Researcher: The target is Immunity protein 10 from Flavobacteriales.

Target sequence: MTTMNFQCEELTISDEELGCTIIFSDSKSADDQFKTIDEIMNSEEKYLLIQKTYPEDDFEHSYYHIESSESDTALDFEDKMIVRLNRDKFEISWSGDQLKIGLDLTNRELIDLKEILEVVFKERVIMKK

Starting minibinder: MSALEQLREEMKRIKDKAKDLDELQEKLLEALDEFKEKYPEEIDRSAYKPIALRISERKSLIGFARRYLR

A model of the two together, with the target as the first chain:
Amino acid sequence: MTTMNFQCEELTISDEELGCTIIFSDSKSADDQFKTIDEIMNSEEKYLLIQKTYPEDDFEHSYYHIESSESDTALDFEDKMIVRLNRDKFEISWSGDQLKIGLDLTNRELIDLKEILEVVFKERVIMKK
Amino acid sequence: MSALEQLREEMKRIKDKAKDLDELQEKLLEALDEFKEKYPEEIDRSAYKPIALRISERKSLIGFARRYLR
């Protein structure tokens, strides 16, 4: 039986001019709107953030970042993130570490997340199974 | 102290004085723009764009503040 690091309550995907950000969080953004800075800094929110910064031209490199409340492990230069994804689980391994996140995605959310990982993050993400 | 360490310390001071997340975001982006103007040579080597991206979205900003601005 695999123990989940946390259950995702909100998946956020932002794709903008500077880059693309995927965030899995165990709390909803609406709950953050009324918090003071002190409440935010002392929050026990669990999250996983995966981010690509777009190059401005053909001579720049893309920048990739992974970060989690559950890990201090940075993504090693040119390492891949190995992902297993279905409607109720997101598993990710990178640079010798691993996280398992419970999901409850709609079919549309699953399709959108899979597409972003396969297209936008293609250079550093390997989808398994 | 390096330019990036100076930026981080300024951002910590901003976090200590900000009243809410909107003010924090505004002031951090201003600090980052000032850093860009003051240290243009650091832009090509620094994480300026990844940091700007982290600050630009509320949920991402929360994680940034909690992890890097303690």

Modeller: Every structure and outcome here reflects a computed prediction of the interface, with no laboratory measurement behind it.

Researcher: What does the binder mutation L69V do?

Modeller: It ranks worse than the start, which remains the current lead. Loop residue Leu69 grazes the target's Met41, whereas the shorter valine has no steady partner. The binder's Lys15 also loses contact with target Ile37 and Met41.

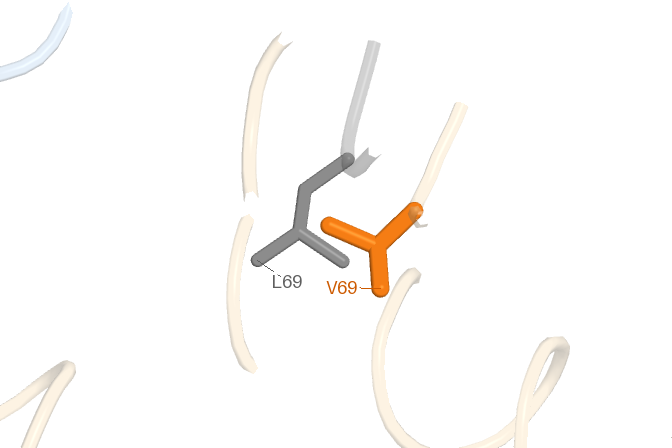
L69V, with the old side chain gray and the new one orange; target residues, blue in close-ups, are too distant to be drawn here. Dashes in these pictures mark polar contacts in a single prediction; the discussion ignores those that don't recur across predictions.

Researcher: How about L21K/L69M?

Modeller: Predicted affinity falls sharply. No reliable binding arrangement emerges, so the new contacts are unknown. Leu21 in helix 2 normally rests against target Ile40, where a charge may be unwelcome, but neither mutation is tested alone.

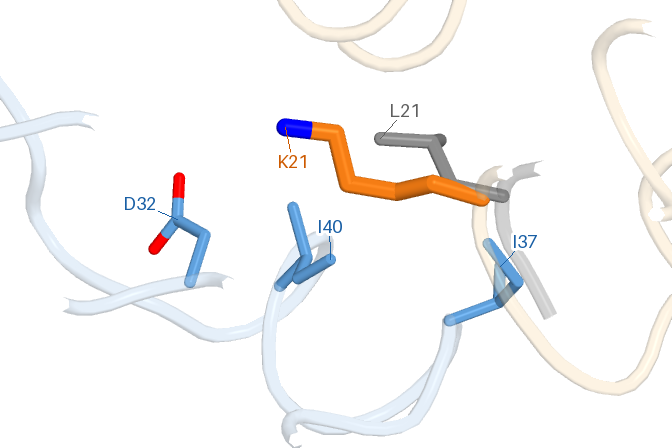
L21K with target Asp32, Ile37 and Ile40.

Researcher: And E57L?

Modeller: Predicted binding is improved, making this variant the current lead. In the loop before helix 4, Glu57 only brushes target Thr12, Ser14 and Ile23, while leucine settles against Ser14 and Thr21. These uncharged strand residues probably suit a nonpolar neighbour better than a carboxylate, which is costly to strip of water.

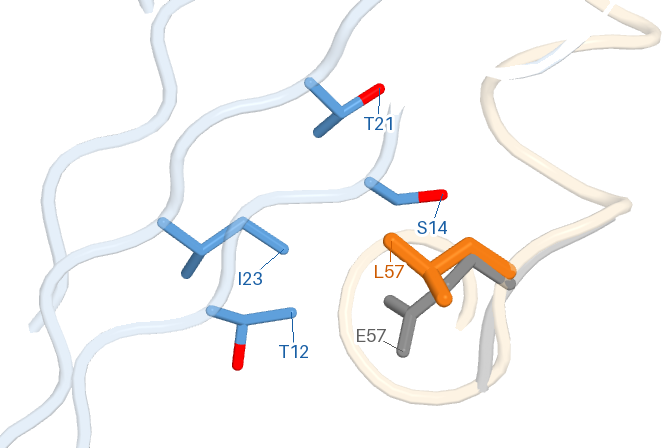
E57L with target Thr12, Ser14, Thr21 and Ile23.

Researcher: What happens with K15L/L57T?

Modeller: The pair ranks far worse. Lys15 in helix 1 lies across target Ile37 and Met41, but leucine keeps only Met41. At binder position 57, threonine trades leucine's packing for glancing contact with target Ser14 and Glu16. Either loss could matter.

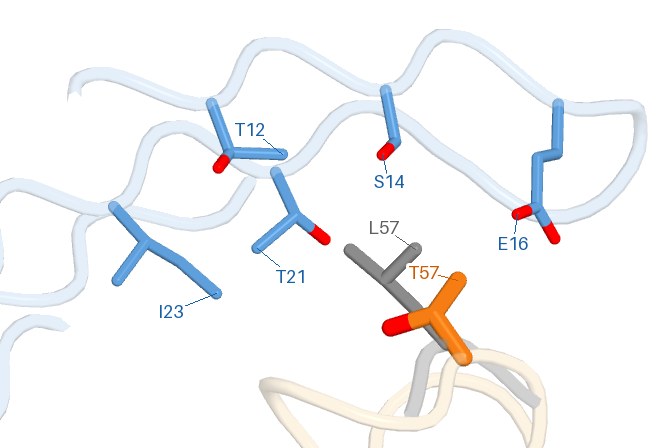
L57T with target Thr12, Ser14, Glu16, Thr21 and Ile23.

Researcher: What about K15W alone?

Modeller: It is predicted to destabilize the complex greatly. Tryptophan also keeps target Met41 and loses Ile37, and the binder's Ile62 leaves target Asp32. Lysine's long, flexible chain may fit this helical patch in a way that a rigid ring cannot.

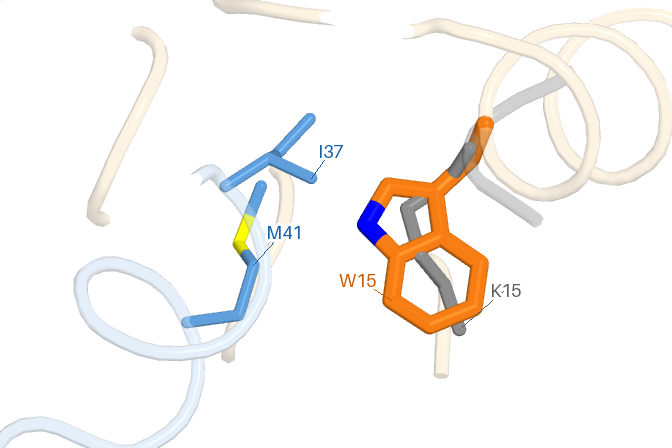
K15W with target Ile37 and Met41.

Researcher: How does L53V/L57M fare?

Modeller: Predicted binding is much reduced. Leu53 in helix 3 nestles against target Glu16, Leu18, Gly19 and Gln51; valine gives up Glu16 and Gly19 while adding Thr53. Met57 keeps leucine's partners and extends to target Thr12 and Ile23. I suspect valine, which is shorter and less suited to helices, though the pair leaves that open.

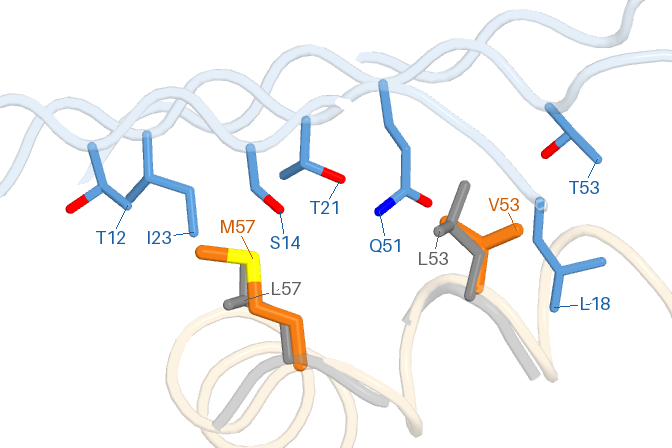
L53V/L57M with target residues including Ser14, Leu18, Thr21 and Gln51.

Researcher: What about A3V/G63F?

Modeller: Predicted affinity rises, and both mutations join E57L in the current lead. Gly63 in helix 4 hardly reaches target Tyr47 and Glu67, whereas phenylalanine sits against Ile23, Glu45 and Tyr47, plausibly filling an empty space. Binder position 3 in helix 1 has no steady target contact before or after, so the ring is the likelier cause, although it is not isolated.

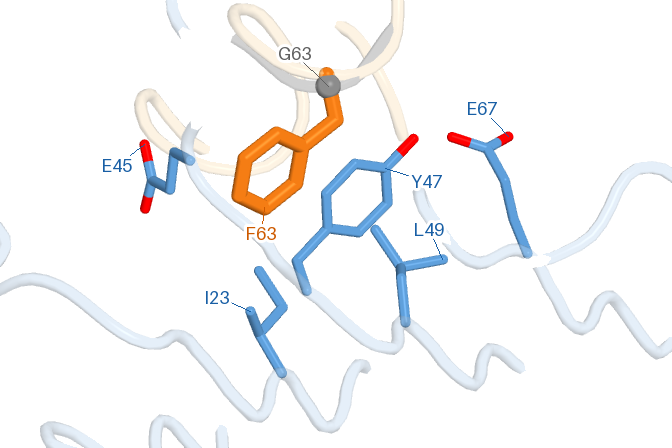
G63F with target Ile23, Glu45, Tyr47, Leu49 and Glu67.

Researcher: And K15M/R67P?

Modeller: This variant ranks far worse. Arg67 in helix 4 lies against target Glu67, hydrogen-bonds to the Ser68 and Ser71 backbone, and forms a salt bridge with Asp72. Proline keeps none of this and may distort the helix. Met15 also loses lysine's hold on target Ile37 and Met41, so the damage may be shared.

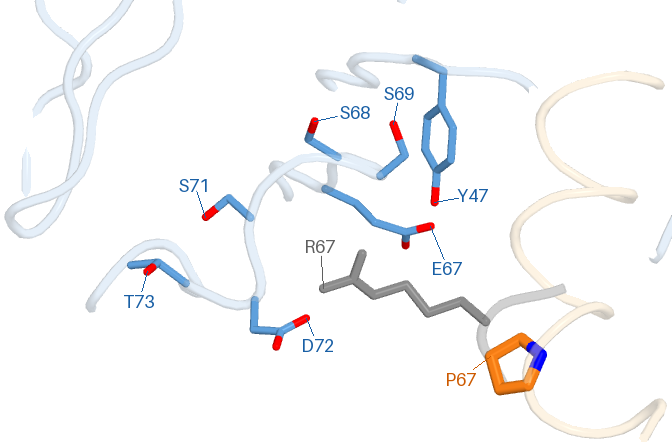
R67P with target residues including Glu67, Ser68, Ser71 and Asp72.

Researcher: What does A52W/R66L do?

Modeller: Predicted binding is essentially unchanged, and neither mutation is kept. In helix 3, Trp52 leans on target Leu18, which alanine only skims. In helix 4, Leu66 retains target Met41 but loses arginine's contacts with Ile40 and Ser43 and its hydrogen bond to the Glu45 backbone. A gain may offset a loss, or both may be minor.

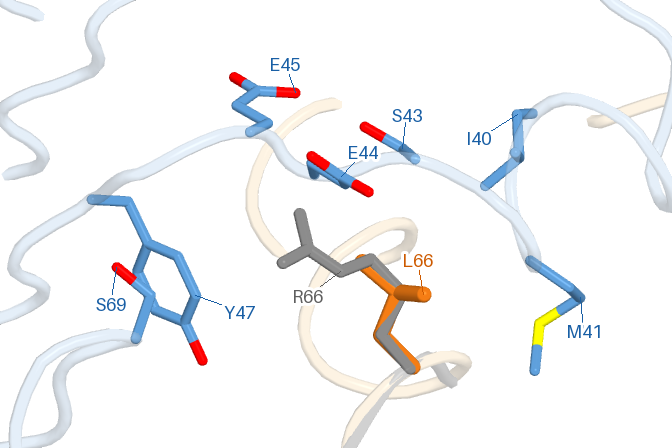
R66L with target residues including Ile40, Met41, Ser43 and Glu45.

Researcher: How about L24F/F63W?

Modeller: Predicted affinity falls. Phe24 in helix 2 touches target Ile37, as leucine does. Trp63 adds target Ser25 and Leu49 and a hydrogen bond to Glu45, but binder Lys15 loses target Ile37, and binder Arg66 loses target Ile40 and the Glu45 backbone. Either larger ring might be displacing its neighbours.

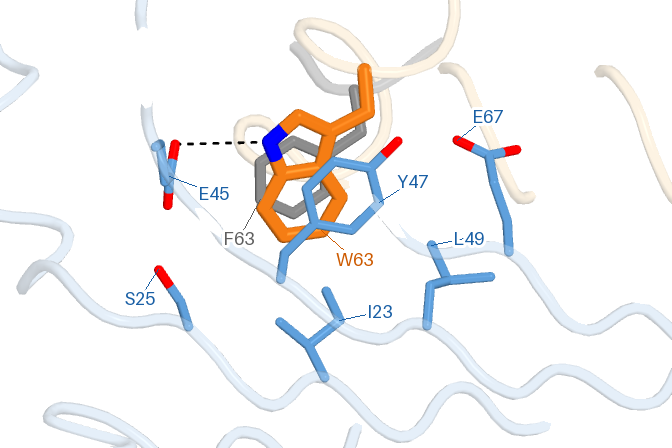
F63W with target residues including Ile23, Ser25, Glu45, Tyr47 and Leu49.

Researcher: And F63H?

Modeller: It ranks about the same, so phenylalanine stays. Histidine covers the same target residues, Ile23, Glu45 and Tyr47, which suggests that a flat ring of modest size is what counts. Its added hydrogen bond to Glu45 brings no evident net benefit.

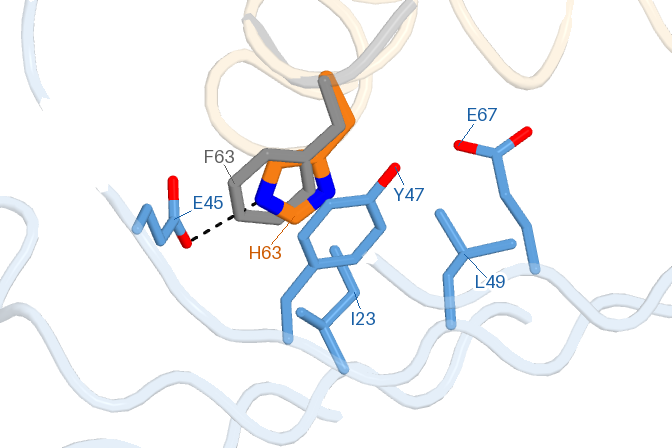
F63H with target Ile23, Glu45, Tyr47, Leu49 and Glu67.

Researcher: What happens with P50R/S56N?

Modeller: The pair is predicted to stabilize the complex, and both helix 3 mutations enter the current lead. Arg50 keeps proline's contact with target Tyr63 but loses Thr53. Asn56 brushes target Glu16, as serine does, and also Leu18. These contacts don't explain the gain. Removing a helical proline or adding positive charge near an acidic target might help.

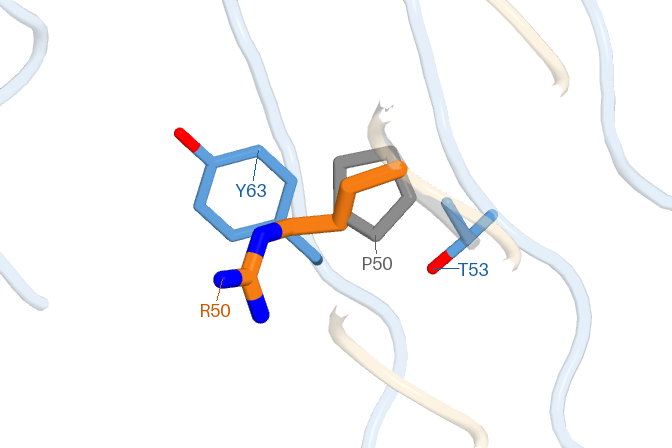
P50R with target Thr53 and Tyr63.

Researcher: What about N56D?

Modeller: Predicted affinity holds roughly level, and asparagine stays. Aspartate replaces light contact with target Glu16 and Leu18 with a negative charge near Glu16. The position may be too loosely engaged for that repulsion to cost much.

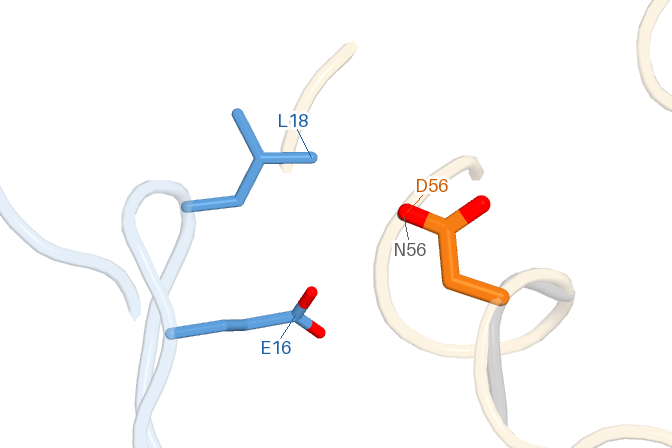
N56D with target Glu16 and Leu18.

Researcher: How does A18I/R54I fare?

Modeller: Predicted binding is greatly reduced. Arg54 in helix 3 forms a salt bridge with target Glu67, while isoleucine merely grazes Gln51. The binder's loop residue Ile18 engages target Ile37 more fully than alanine does, but binder Lys15 and Leu24 both lose that partner, and Lys15 loses target Met41 too. The missing charge pair, the rearranged packing or both could be responsible.

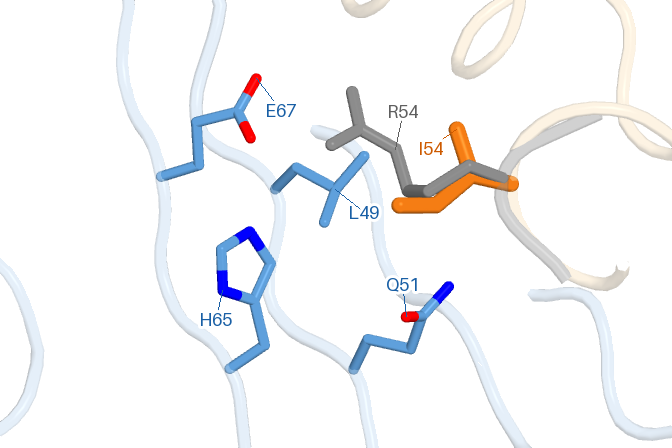
R54I with target Leu49, Gln51, His65 and Glu67.

Researcher: And D20F/F63L?

Modeller: It ranks far worse. Loop residue Asp20 scarcely meets target Ile37, whereas Phe20 covers Ile37 and Met41. Binder Lys15 loses those partners, and binder Leu21 leaves target Ile40, suggesting competition for the patch. Leu63 keeps target Ile23 and Tyr47 but loses Glu45. New hydrogen bonds from binder Lys17 to the target backbone don't rescue the variant.

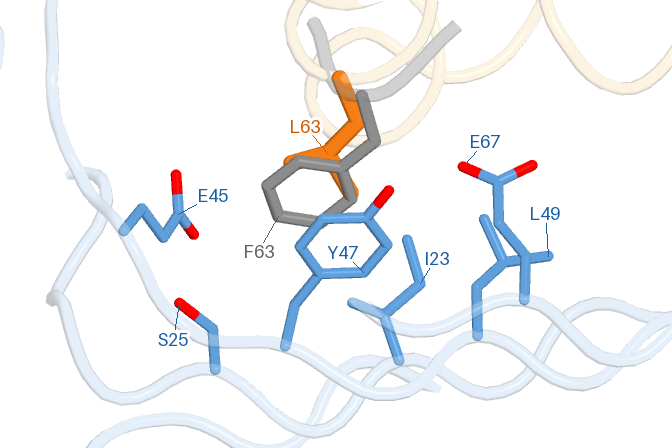
F63L with target residues including Ile23, Glu45 and Tyr47.

Researcher: What does L57P/R66K do?

Modeller: Predicted affinity falls. Pro57 only skims target Ser14 and Thr21, where leucine sits snugly. Lys66 keeps target Met41 and hydrogen-bonds to Ser43, but loses Ile40 and the Glu45 backbone. Since replacing Arg66 is tolerated in A52W/R66L, proline is the likelier cause, though this remains an inference.

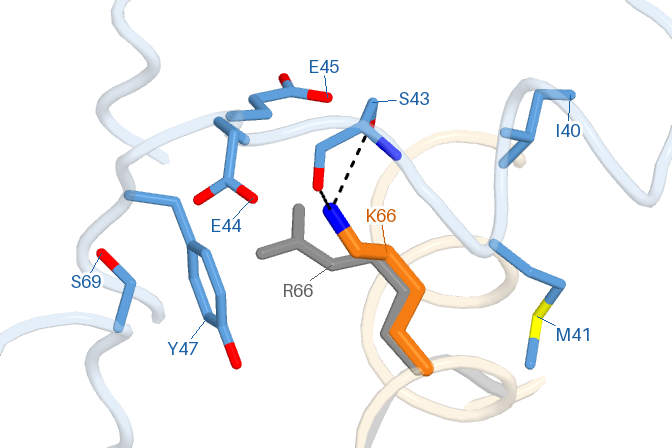
R66K with target residues including Ile40, Met41, Ser43 and Glu45.

Researcher: Which variant ranks best overall?

Modeller: The one carrying A3V/P50R/S56N/E57L/G63F. It ranks far better than the start, and its interface is predicted with confidence.

Its sequence: MSVLEQLREEMKRIKDKAKDLDELQEKLLEALDEFKEKYPEEIDRSAYKRIALRINLRKSLIFFARRYLR

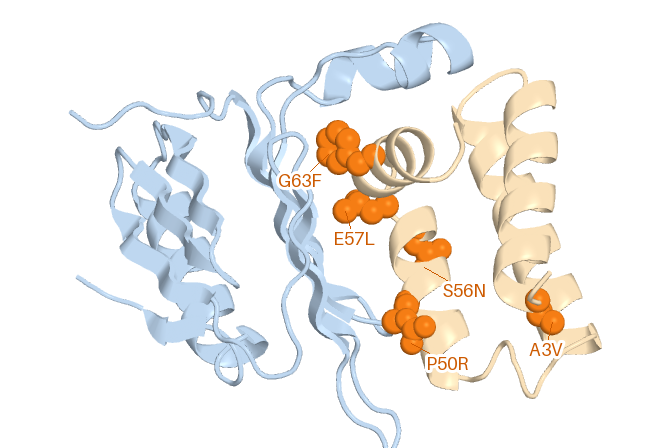
The whole final complex, with the target pale blue, the binder pale orange and side chains that differ from the start as orange spheres.

Researcher: So what does this target want from a binder?

Modeller: The predictions favor packing against the target's strands. Leucine at binder position 57, over target Ser14 and Thr21, has the cleanest support. Position 63 suits phenylalanine or histidine against target Ile23, Glu45 and Tyr47, and binder Leu53 appears worth keeping beside target Leu18 and Gln51.

On the target's helical patch of Ile37, Ile40 and Met41, they favor the binder's flexible Lys15, with leucines at 21 and 24 and Leu69 at the edge. Around these, basic binder residues meet an acidic surface: Arg54 and Arg67 lie by target Glu67, Arg45 and Lys49 pair with target Glu60, and Lys59 pairs with target Asp32 and Glu45, though positions 45, 49 and 59 are never varied. Arg50 and Asn56 are favored as a pair, with aspartate also tolerated at 56.

The clearest things to avoid are tryptophan at 15, glutamate at 57 and valine at 69. Paired mutations also caution against proline at 57 or 67, a charge at 21, losing Arg54, and extra bulk around target Ile37. Added contacts tend not to raise predicted affinity when they come at the expense of that patch's existing fit.